Researcher: The target is a YbgA family protein from a Nitrosopumilaceae archaeon.

Target sequence: MKRTTEGMTKSTFQMPKLTEKDIAEYVLERFYELKEVPRMQDLVTFHSNNKYLIMAHSQVHLKELGNVVANHEKQPLKKVLNDYQKILITTLKIKPTVKTHINALMHIFGFFGKYLSQKEKSIFMQFIKGYREDKIKLGKILSEIEPITYKINNLYLISQTYFLLYSDPNMGNVFNRVSIKSFRD

Starting minibinder: MKSLKELREEIKDFYYERMEAIYAKFSNEDDNEYEFAFKVRRATVIFNIFMRRIERLEEEEKK

The two are predicted to dock like this:
């Protein structure tokens, strides 16, 4: 029987990785639930919570979806939701790549930058290099930066489906402990 | 080979063990409520996604 970081487990079972199909279905289901009782604020919140996930799929479509939500032409909510849905479905069919994930990570890093020391910024750039070189997986990087969101109490980043769905579902990594300490120091 | 029933039980055991560990860690101190909420949400969302995938595979086996 192996110990976890929180206690003991009864098995060595490893949770399988989420597929892009799983992720797309989750996001679309949340959108369809929103349409059942349509409110503009709920669309704004949905868009905000999915920003980096959408960015990793297509930054062009992120801009288009943002324009739909801004609704400068003051279209009825029903039309706004239909336009959003069409673009969202197309967006989620686009498979993220290493490059598009790095772009999303760099935008998240831009959000963190004012809270990080120069040493911490260097460590983050090592993660990016390691990811580009296939030496560290995306889920591990997300797990390493997750504590920063708790430290700065940033609900916007904690609420991101990007952290929720692309993080590693199997925990207890020794590297995580070192990175957490490095970010503090 | 694991049957879908066996896989379902393993995913349930993983989820309950993870939830038990989360509650044990955060029951003793004034821990960060955002961390607790996120870890509970992630565990639950991942569990629900996999249970839905298993349900779809079970339906396909009946066809």

Modeller: All structures and binding outcomes here are computer predictions, not measurements.

Researcher: What does the first trial, E10D+E35Q+R42E+V45A in the binder, do?

Modeller: Computed binding drops sharply, with no reliable placement of the binder. R42 had a salt bridge to target E146, so glutamate there may be repelled. Alanine also offers less than V45 did against target Y26 and L164, but no single substitution can be blamed.

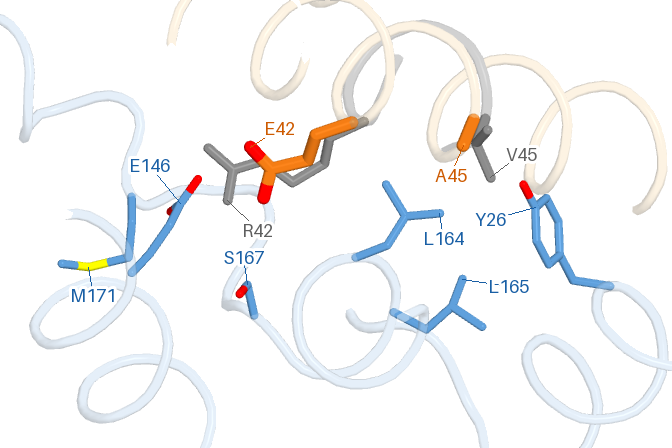
R42E and V45A near target Y26, E146 and L164, with old side chains gray, new ones orange and target residues blue. Each close-up shows one of several predicted models, with close polar atoms joined by dashes; only those that persist from model to model count as bonds in the text.

Researcher: And E10A+F14M+E17Q+Y34W on the starting design?

Modeller: The prediction is about level. The larger W34 keeps tyrosine's contacts with target N153, L155 and I158 and adds N154, while M14 loses target F13 and Q17 leaves target K10. The starting design stays.

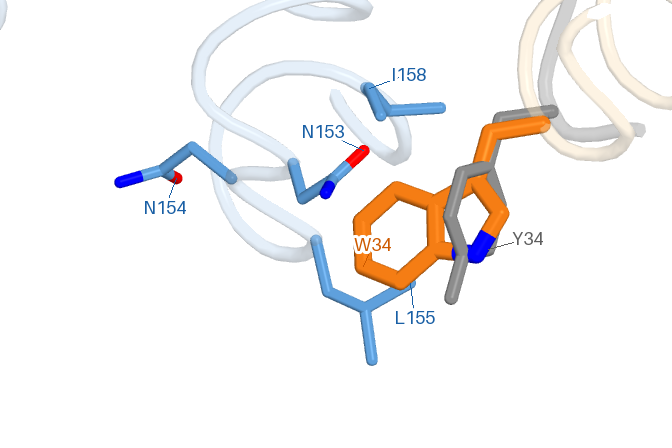
Y34W beside target N153, N154, L155 and I158.

Researcher: What about F14A+R18K+R42Q+F50V?

Modeller: It comes out ahead in the prediction and becomes the best design so far. In the first helix, A14 adds target Q14, and K18 adds target M15 while still hydrogen bonding to the target's P169 backbone. In the second, V50 retains only target P16. Q42 gives up the bridge to target E146, which binder K39 takes over, and bonds to the target's S167 backbone. Smaller side chains may let the binder reseat, though the credit cannot be divided.

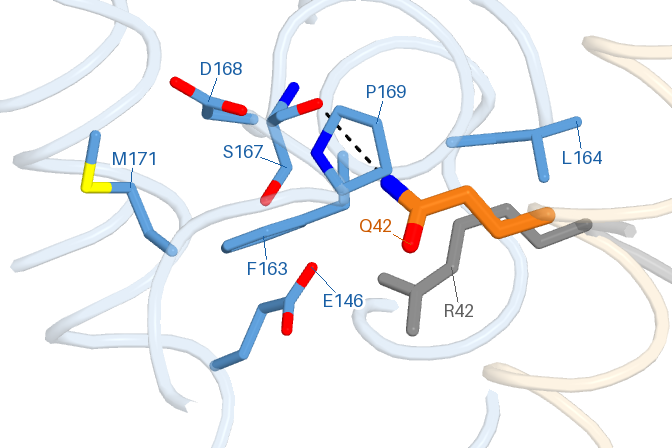
R42Q among target E146, L164, S167 and P169.

Researcher: Building on that, K18G+K39R+V50L+R52I?

Modeller: By the model, it is far less likely to bind. R39 and L50 preserve the existing contacts, but G18 loses target M15 and P169, and I52 cannot form the salt bridge to target E29. Those losses are plausible causes, and glycine may also loosen the helix.

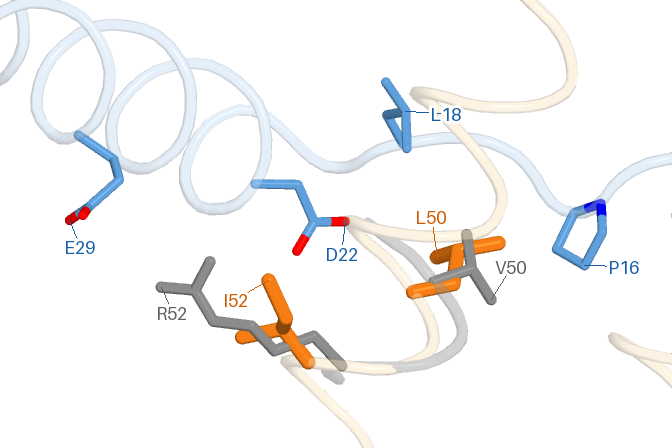
V50L and R52I near target P16, L18, D22 and E29.

Researcher: How does K39L+R53E fare?

Modeller: It falls far behind in the prediction, with no dependable binding geometry. K39 and R53 paired with target E146 and D22. Both positive charges go, and E53 probably repels its former partner.

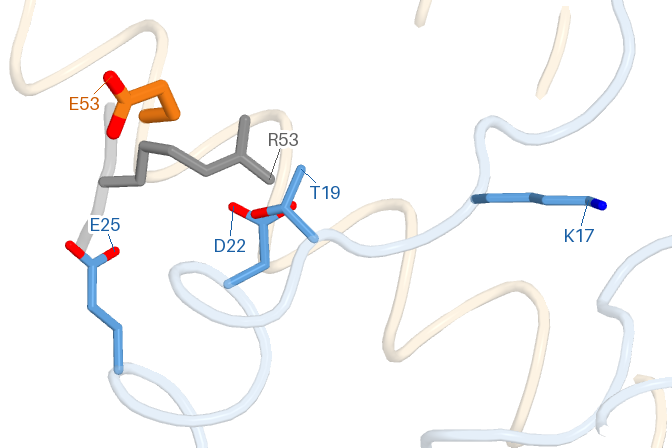
R53E near target K17, T19, D22 and E25.

Researcher: And E35D+Q42K?

Modeller: Computed binding goes down steeply. K42 hydrogen bonds to target L164 and S167, but D35, still touching target Y150, sits close to the similarly negative target E146. Binder K39 loses its bridge there, so unfavorable electrostatics may outweigh the bonds.

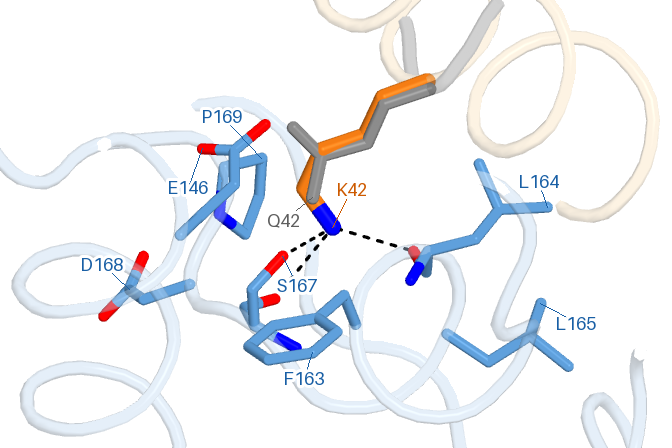
Q42K beside target E146, L164, S167 and P169.

Researcher: What happens with K25L+N28W+R41W+Q42W?

Modeller: This is much less likely to bind, by the model. L25 reaches target V174 and F175, and W41 and W42 lie against target L164. However, the binder shifts, its Y15 and K18 leave target M15, and its K39 bridge breaks. The added bulk may displace useful contacts.

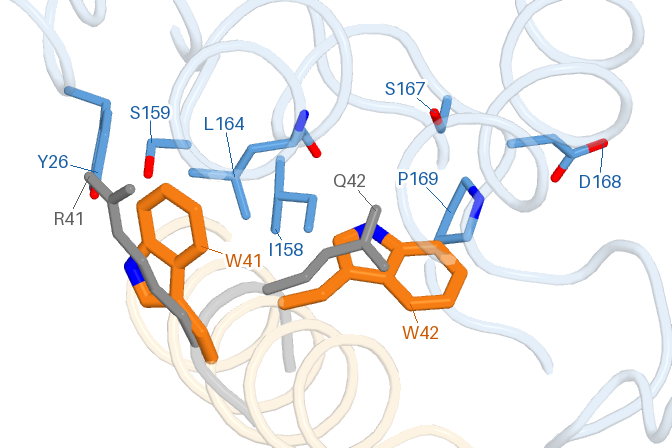
Q42W and R41W near target S159, L164, D168 and P169.

Researcher: Next, D13N+I46V?

Modeller: It comes out behind in the prediction. N13 only grazes target F13. Binder I46 nestled among target M15, P16, L18 and P169, and the shorter valine loses P16, perhaps underfilling this hydrophobic patch.

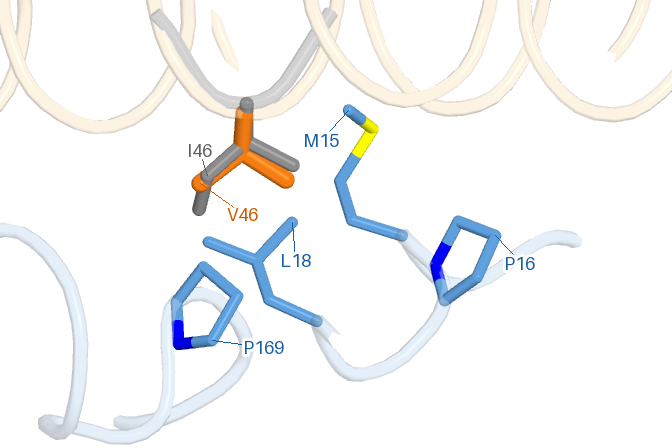
I46V among target M15, P16, L18 and P169.

Researcher: And D13S+A21S+A43L+I46L?

Modeller: Computed binding goes down. S13 loses target F13, while S21 and L43 add little contact. Leucine at 46 also misses target P16, suggesting that isoleucine's shape matters, although both trials changed binder position 13 too.

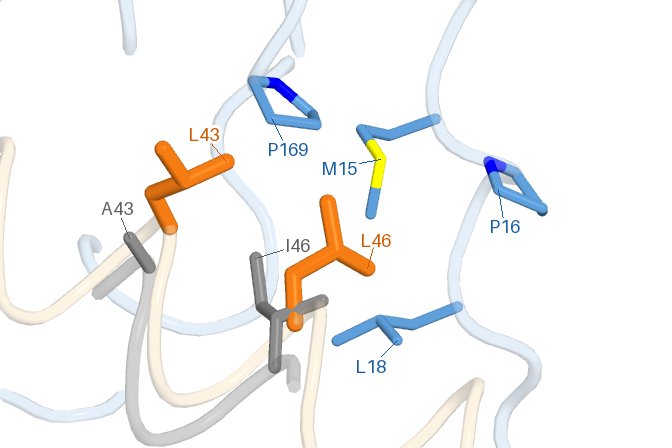
I46L and A43L near target M15, P16, L18 and P169.

Researcher: What about E10R+A14Q+S27A+Q42K?

Modeller: The model makes it less likely to bind. R10 rests on target F13, Q14 bonds to target N170, and K42 bridges to target E146. Yet binder K39 loses that bridge, and binder Y15 and K18 leave target M15. The new contacts seem a poor exchange.

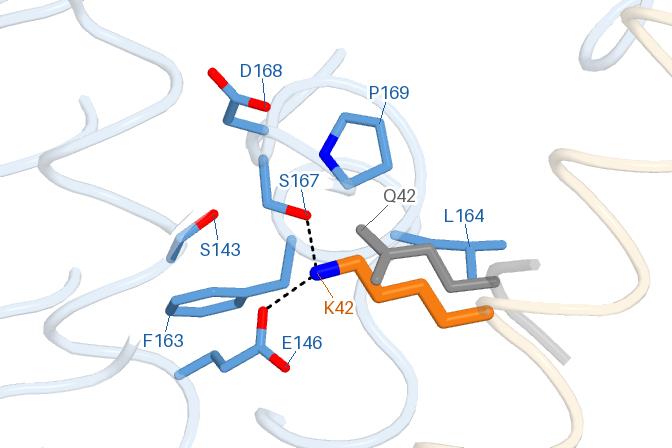
Q42K near target S143, E146, L164 and S167.

Researcher: How does A21T+F38V+Q42A+R52A compare?

Modeller: It is far behind in the prediction, and its placement is uncertain. The substitutions remove F38's ring from target Y150, F163 and L164, Q42's hydrogen-bonding amide, and R52's charge opposite target E29. Their separate effects are unknown.

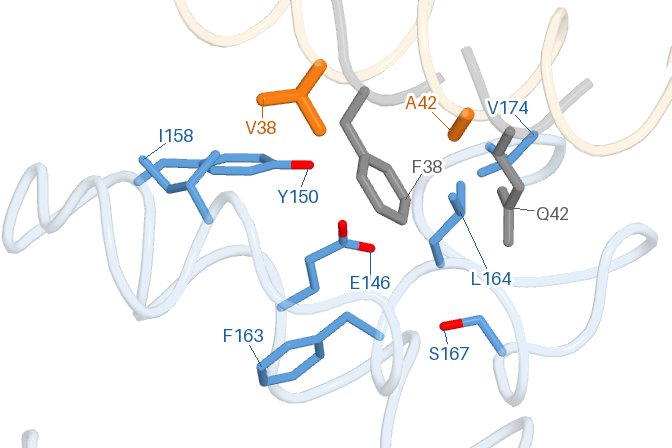
F38V and Q42A near target Y150, F163, L164 and S167.

Researcher: And A24E+I49S?

Modeller: Computed binding is essentially unchanged, so neither is kept. E24 makes no lasting contact. I49 lay against target L18, D22 and Y26, whereas serine only brushes the first two. Binder R41 gains a hydrogen bond to target Y26, which may compensate.

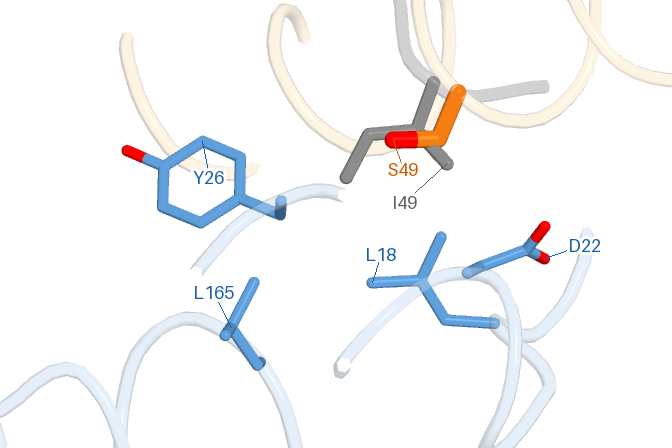
I49S beside target L18, D22 and Y26.

Researcher: What does V45I+R53S do?

Modeller: Predicted binding goes down. I45 keeps target Y26 but loses L164, and S53 cannot form a salt bridge to target D22. That fits a need for positive charge at 53, without isolating it.

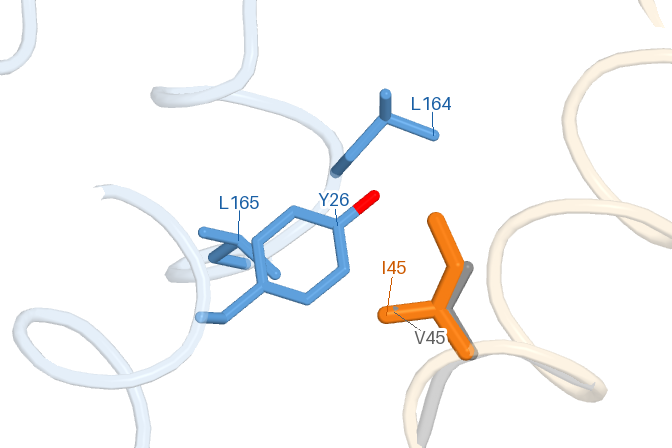
V45I beside target Y26, L164 and L165.

Researcher: And Y15R+I22F+A24K+Y34L?

Modeller: This one comes out behind in the prediction. R15 leaves target M15, and L34 keeps target N153 and I158 but loses L155. F22 and K24 find no steady partner. Losing the aromatic surfaces may be the cost.

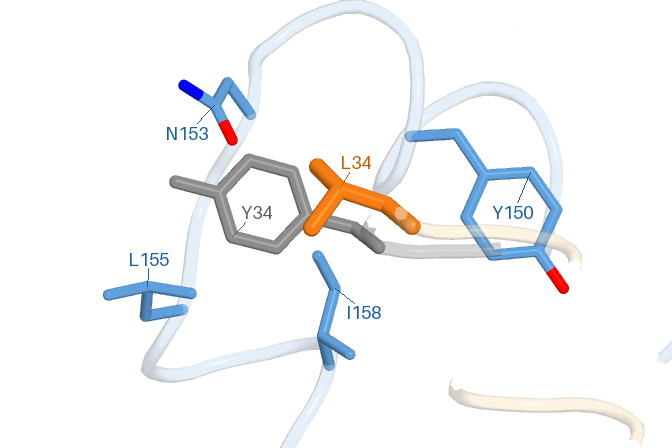
Y34L near target Y150, N153, L155 and I158.

Researcher: What about A14I+K25M?

Modeller: By the model, it is about as likely to bind, and the best design so far stands. I14 touches target Q14 and M15 but no longer F13, while M25 stays uninvolved. Extra hydrophobic bulk brings no evident gain.

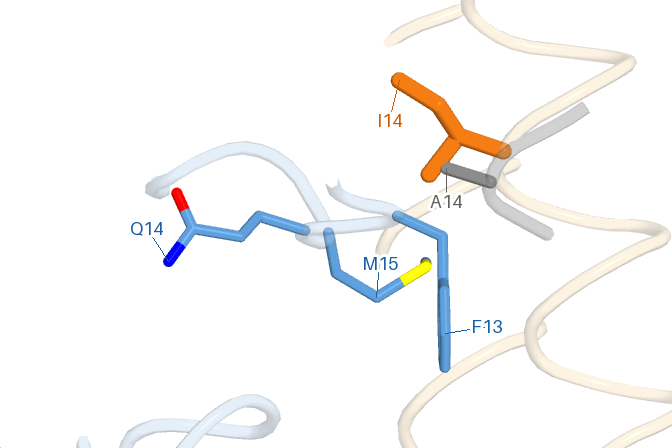
A14I beside target F13, Q14 and M15.

Researcher: And D13L+F38A?

Modeller: Computed binding goes up, and both are kept. L13 gives target F13 a hydrophobic neighbor in place of a charge. A38 retains only target Y150, yet binder E17, R41 and Q42 gain hydrogen bonds to target S11, Y26 and the L164 backbone, respectively. Removing the ring may let the helix settle, but either substitution could be responsible.

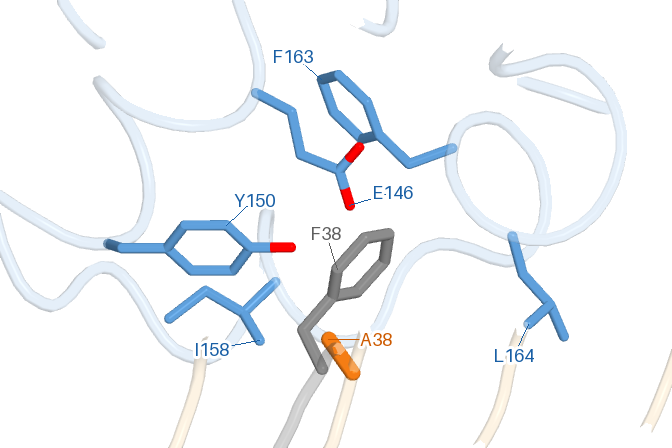
F38A near target E146, Y150, F163 and L164.

Researcher: Which design is best overall?

Modeller: The one combining F14A+R18K+R42Q+F50V with D13L+F38A. It comes out far ahead of the start in the prediction, with a confidently modelled interface.

Final sequence: MKSLKELREEIKLAYYEKMEAIYAKFSNEDDNEYEFAAKVRQATVIFNIVMRRIERLEEEEKK

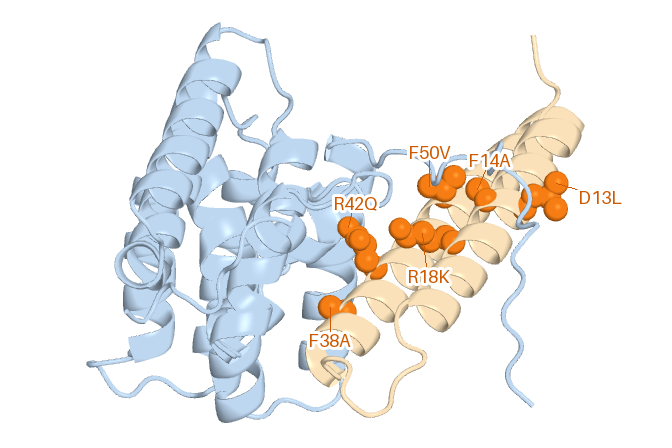
The final complex, with the target pale blue, the binder pale orange and side chains that differ from the start as orange spheres.

Researcher: What does this target want from a binder?

Modeller: The predictions favor positive side chains at binder positions 39, 52, 53 and 56, facing target E146, E29, D22 and E25, though 56 was never varied. They favor hydrophobic cover for the target's F13 to L18 stretch from binder L13, Y15 and I46, and an aromatic at 34 against target L155 and I158. Binder K18, R41 and Q42 supply hydrogen bonds to the target's P169 backbone, Y26, and the L164 and S167 backbone. Small residues suffice at 14, 38 and 50.

They disfavor stripping those positive charges, placing acids near target E146 or D22, crowding 41 and 42 with tryptophans, and replacing I46 with valine or leucine. Since substitutions always came in groups, each preference is an inference.